Biochemist: The target is a palmitoyl-protein hydrolase from Oikopleura dioica.

Target sequence: MGDTWDVELYVYDLSQGMAAMMSMPLLGFQLEAIYHTAIVYNGVEFYFGGGGIDQSRPGGTHLGAPMRKVNLGKTHVDPCTFNEWVRAMGTSEYRGDAYAILMHNCNNFSEDASQFLVQKSIPAEILEMPKKVLGTPLGKIIEQQFGNIKITPEQL

Starting minibinder: SKEERRRRLFREALRLVREHYRENGRPLSDETIFVLHLFVVMAVEGDMSDDEFRDFIREYLRRQ

Structural biologist: Nothing here is measured; every structure and every effect on binding is computed.

Biochemist: Predict the consequence of the binder mutation F34Y for target engagement.

Structural biologist: Probably no change. On binder helix 2, either ring nestles against target I34, I101, L102 and F146. This hydrophobic patch seems to tolerate the added hydroxyl without rewarding it, so F34 stays.

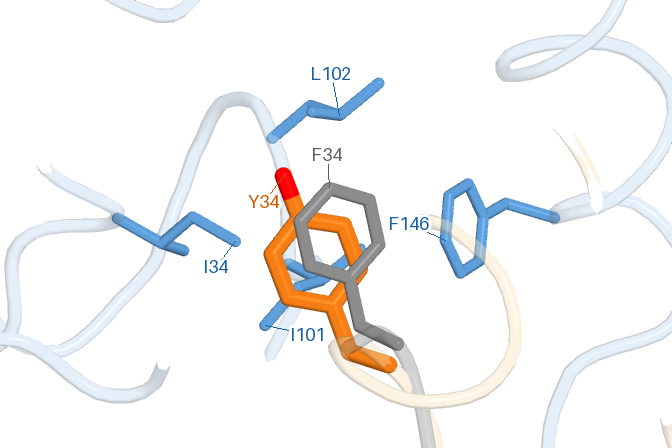
F34Y beside target I34, I101, L102 and F146, with the old side chain gray, the new one orange and target residues blue. In every panel, a dashed line is a polar contact in that particular model; only those that persist from model to model count as bonds in the text.

Biochemist: Before I put V35A on the order sheet, does it hurt binding?

Structural biologist: Yes, predicted binding suffers badly. Binder V35 rests against target L14 and I34, whereas alanine only grazes L14. Binder E31 also loses its hydrogen bond to target H36. Removing the methyl groups probably leaves a gap and unsettles the neighbors. We keep valine.

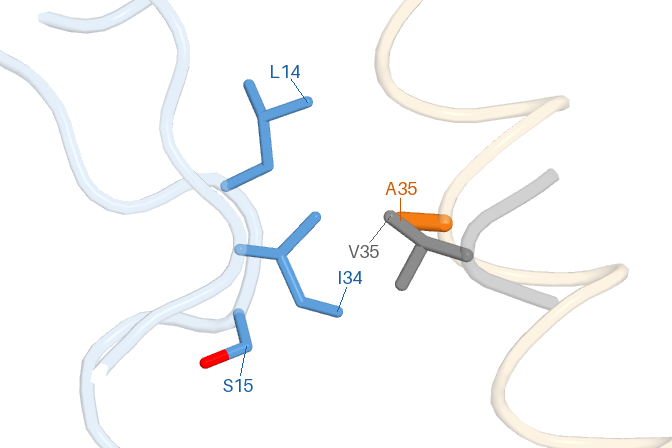
V35A with target L14, S15 and I34.

Biochemist: Does D30E weaken or strengthen binding?

Structural biologist: It strengthens predicted binding, and this candidate becomes the incumbent. The contacts don't explain why. On helix 2, aspartate touches target Y99, K150 and I151 and hydrogen-bonds to the I151 backbone, while the longer glutamate keeps only Y99.

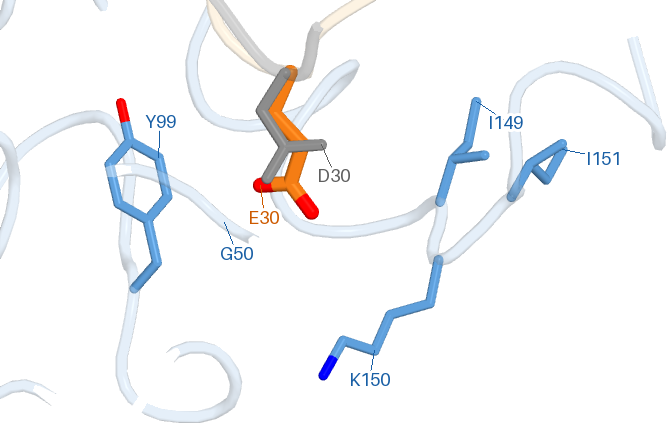
D30E with target G50, Y99, I149, K150 and I151.

Biochemist: Would E3R help or hurt the interaction?

Structural biologist: Neither, by prediction. Neither residue makes steady target contact from this spot on helix 1, which may be why reversing the charge matters so little. The incumbent stands.

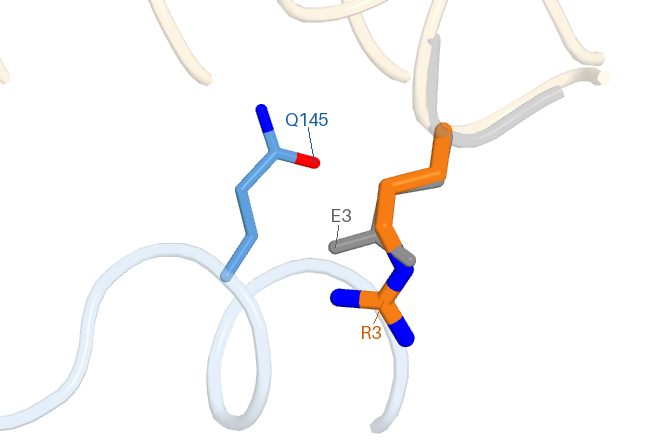
E3R with target Q145.

Biochemist: What do you predict for R26L+E31Y+H37F+M42Y?

Structural biologist: Probably much weaker engagement, so we drop it. In the binder's loop, R26 hydrogen-bonds to the backbone of target H62, and leucine loses touch with the target. Y31 gives up the hydrogen bond to target H36, though it gains one to the target F48 backbone. F37 adds target I142 and Q145 to histidine's contact with F146, and Y42 keeps methionine's partners, target M22 and L26. The lost polar bonds may outweigh the extra packing, but no single mutation can be blamed.

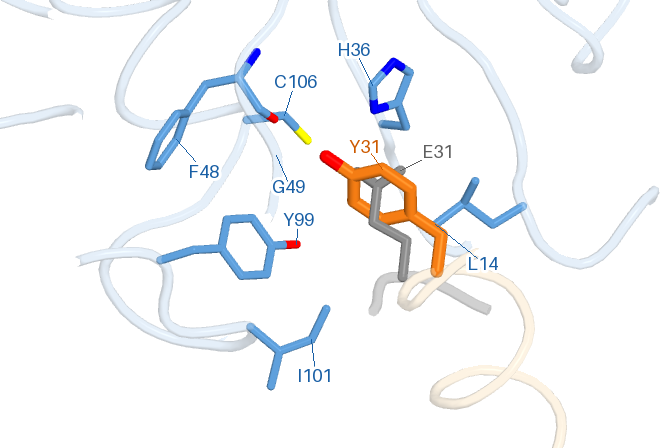
E31Y with target L14, H36, F48, Y99 and C106.

Biochemist: If I order E3R+E30P+E45A+D51E, does binding suffer?

Structural biologist: Yes, it is expected to, and the incumbent stays. R3 just brushes target Q145, and position 51 makes no steady contact either way. A45 keeps target L138 but loses I141. P30 adds target G50 and I151 to Y99, while neighboring binder E31 switches its hydrogen bond from target H36 to Y99. Proline's rigid backbone might cause that shift, though this candidate doesn't isolate it.

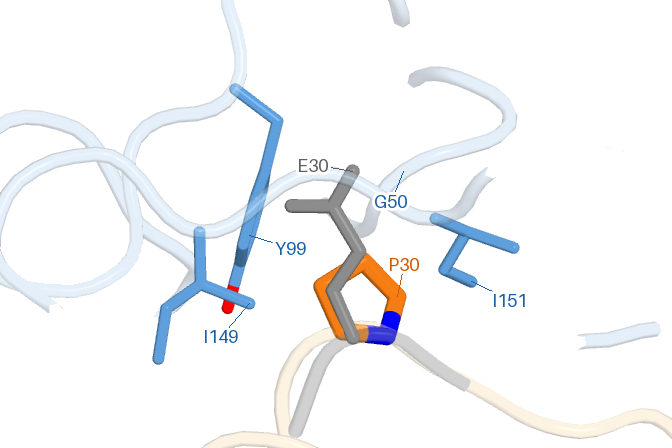
E30P with target G50, Y99, I149 and I151.

Biochemist: Does V41I weaken or strengthen the interaction?

Structural biologist: It strengthens it in the model, giving a new incumbent. On helix 2, valine touches target I141 and I142; isoleucine keeps both and reaches L138. The extra carbon plausibly covers this nonpolar surface better.

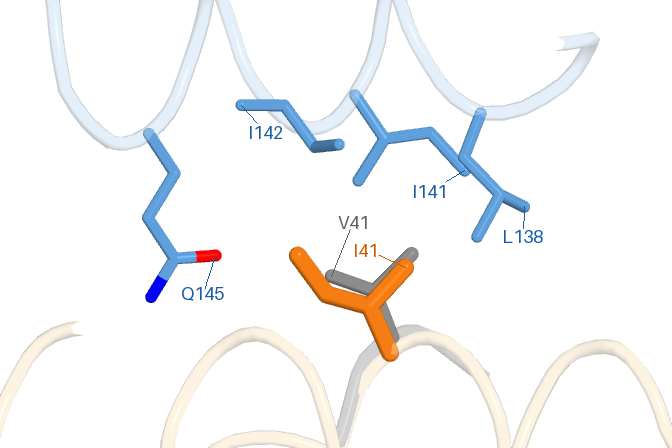
V41I with target L138, I141, I142 and Q145.

Biochemist: Would E3R help or hurt on this background?

Structural biologist: Neither, really, as predicted. Position 3 again has no steady target partner. Binder H37 loses contact with target Q145 at no evident cost, and we keep E3.

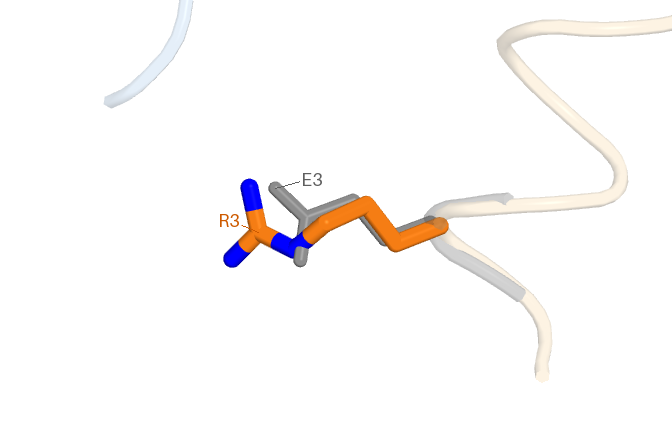
E3R, with no target residue close enough to draw.

Biochemist: Predict the consequence of S29T+I33L+L38I+Y60W.

Structural biologist: Probably stronger engagement, and all of them carry forward in the new incumbent. In the loop, T29 grazes target I151, where serine had no steady contact. On helix 2, L33 adds target I149 to I151, and I38 keeps target I34 while trading I142 for F146. On helix 3, W60 preserves tyrosine's hydrogen bond to the target L14 backbone and its contacts with target S15, Q16 and M18. Binder E30 and F34 now reach target I149 too. A better hydrophobic fit is plausible, but the credit belongs to the set.

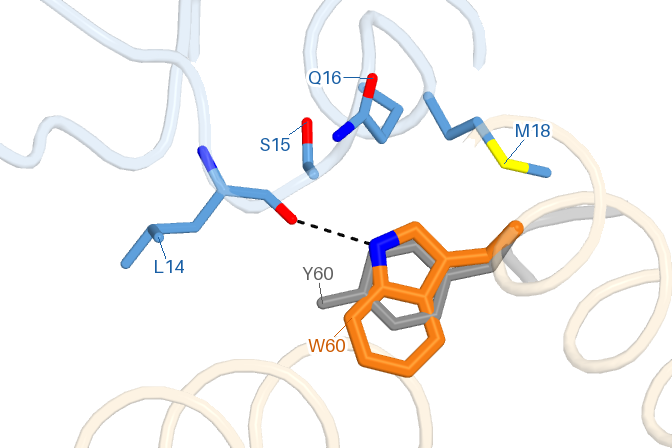
Y60W with target L14, S15, Q16 and M18.

Biochemist: Before R63S goes on the order sheet, does it hurt binding?

Structural biologist: No, it's predicted to be essentially neutral. Near the end of helix 3, arginine hydrogen-bonds to the target Q16 backbone and lies against Q16 and M18. Serine only touches Q16, so that bond appears dispensable. With nothing gained, R63 stays.

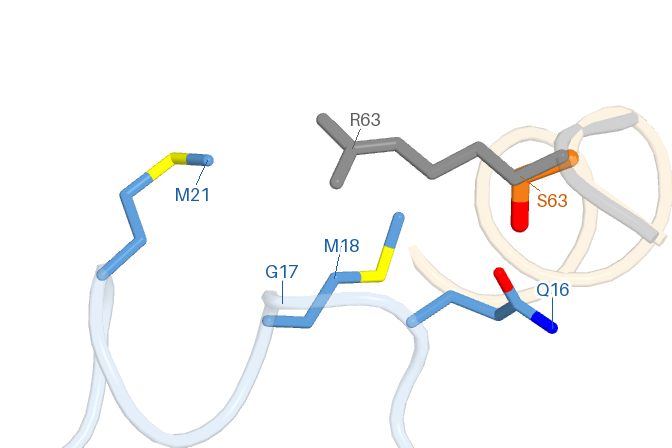
R63S with target Q16, G17, M18 and M21.

Biochemist: Does E30P+E31L+V35T+R63K weaken or strengthen binding?

Structural biologist: It weakens computed binding, so we pass. P30 exchanges target Y99 and I149 for G50 and L156. L31 still touches target H36 but cannot hydrogen-bond to it. T35 keeps target L14 and loses I34, and K63 lacks arginine's bond to target Q16. Serine's result makes that last loss an unlikely cause. I suspect positions 30, 31 and 35, where threonine puts a hydroxyl into a greasy spot, but can't separate them.

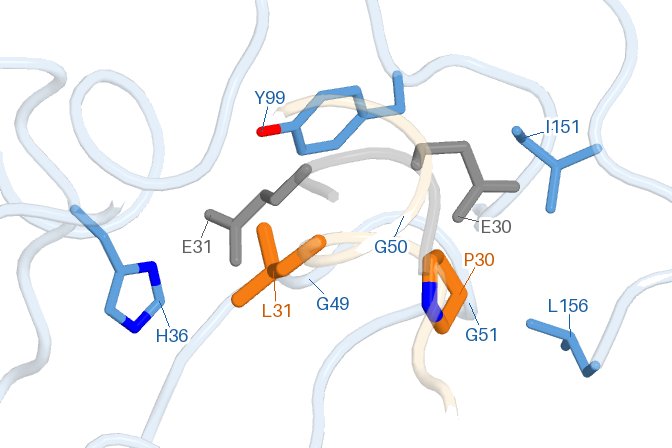
E30P+E31L with target H36, G49, G50, Y99, I151 and L156.

Biochemist: Would P27Y+L28A+E31N+V35F help or hurt?

Structural biologist: Hurt, severely, in the prediction. The candidate has no reliable placement on the target, so its contacts can't be read. In the incumbent, which we keep, P27 touches target H62, L28 touches target I151 and Q155, E31 bonds to target H36, and V35 meets target L14 and I34. Phenylalanine may overfill valine's space and asparagine may be too short, but those are guesses.

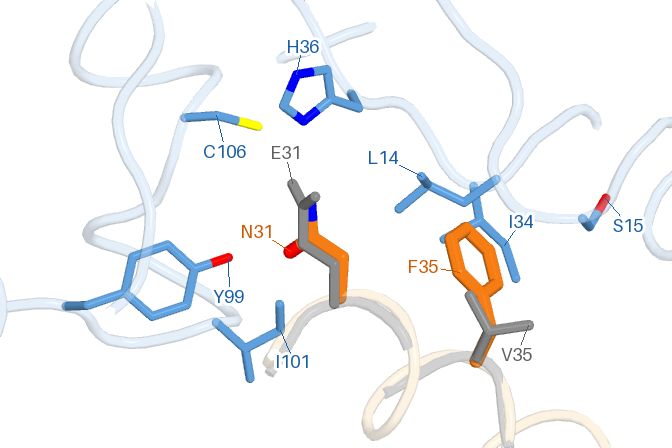
E31N+V35F laid onto the earlier design's pose, with target L14, S15, I34, H36 and Y99.

Biochemist: What consequence do you expect from L33Y?

Structural biologist: Probably no change in engagement. Leucine contacts target I149 and I151, whereas tyrosine contacts I151 and L156. Swapping one nonpolar partner for another looks like an even trade, and L33 remains.

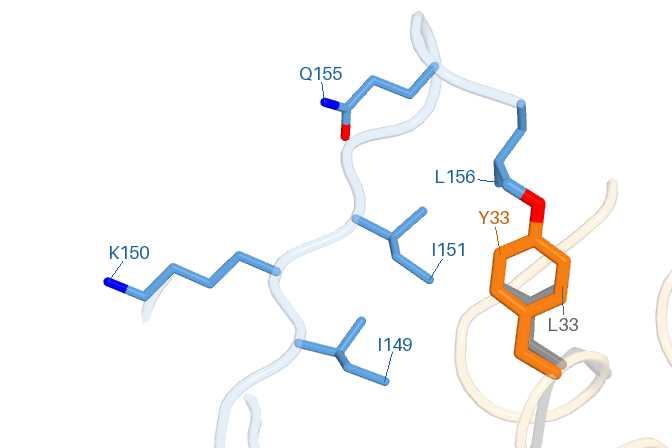
L33Y with target I149, K150, I151, Q155 and L156.

Biochemist: Before I order I41Y, does it hurt binding?

Structural biologist: No, modelled binding is about the same. Isoleucine now sits against target I141, I142 and F146; tyrosine keeps I141 and turns toward target L27 and L138. This broad hydrophobic surface seems to accommodate either side chain. The incumbent is unchanged.

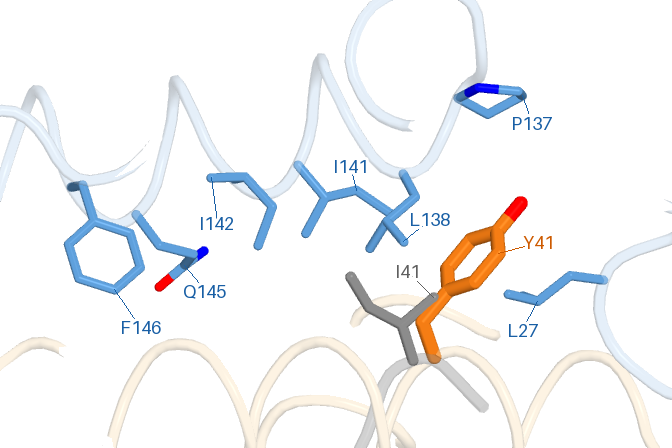
I41Y with target L27, L138, I141, I142 and F146.

Biochemist: Does E30Q weaken or strengthen binding?

Structural biologist: Neither; predicted binding is steady. Glutamine keeps target Y99 and loses I149 and I151. It has glutamate's length without the charge, which suggests the charge isn't essential here. E30 stays.

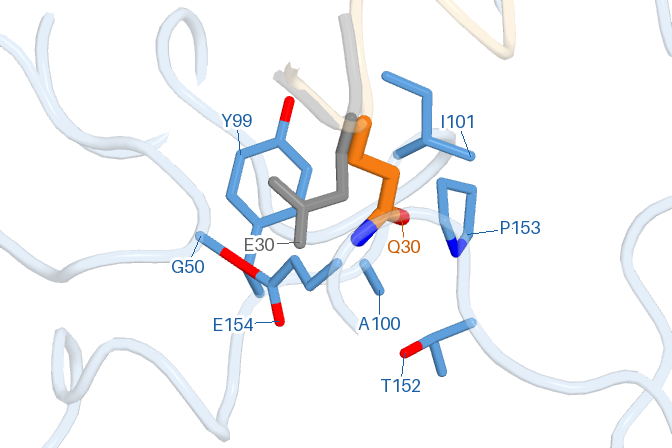
E30Q with target G50, Y99, A100 and I101.

Biochemist: Would M42N help or hurt the interaction?

Structural biologist: Neither, the model says, so we keep M42. Methionine lies against target M22, L26 and L27, while the shorter, polar asparagine touches M22 and M24. Binder F39 picks up target M18 and M22, which may offset the lost hydrophobic contact.

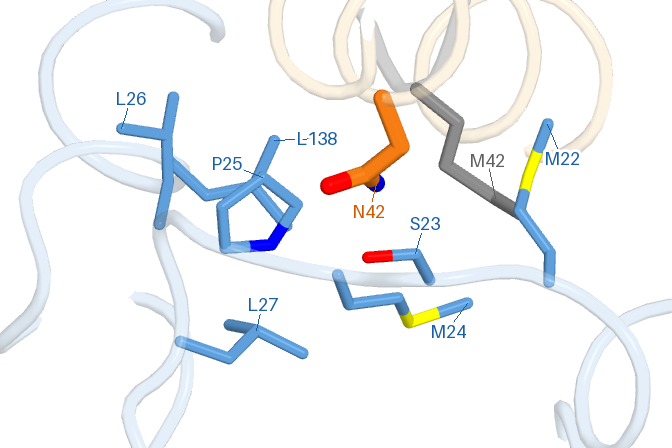
M42N with target M22, M24, L26 and L27.

Biochemist: Which design comes out best overall?

Structural biologist: The incumbent, carrying S29T+D30E+I33L+L38I+V41I+Y60W. Its predicted binding is far better than the starting design's, and its interface is modelled with confidence.

Final sequence: SKEERRRRLFREALRLVREHYRENGRPLTEETLFVLHIFVIMAVEGDMSDDEFRDFIREWLRRQ

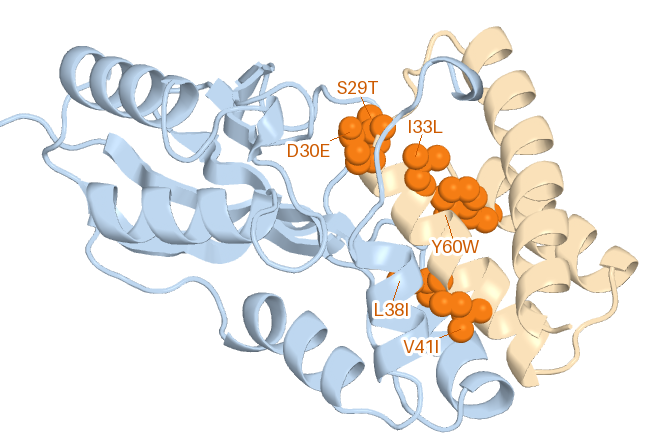
The whole final complex, with the target pale blue, the binder pale orange and side chains that differ from the start as orange spheres.

Biochemist: So what does this target want from a binder?

Structural biologist: The predictions favor a hydrophobic face on binder helix 2. That means an aromatic ring at 34 against target I101, L102 and F146, valine at 35 against target L14 and I34, and something larger than valine at 41 beside target I141. Binder L33, I38 and W60 are favored as a set with T29, with W60 holding helix 3 against target L14 through M18.

Among the binder's polar positions, they favor glutamate or glutamine at 30 and keeping E31, since every candidate that loses its bond to target H36 fares worse, though always alongside other changes. Binder positions 3, 42 and 63 tolerate the single mutations tried. The clearest thing to avoid is shrinking V35 to alanine. Proline at 30, other replacements at 31 or 35, and mutations in the loop from 26 to 28 also look unfavorable, but are seen only in combination.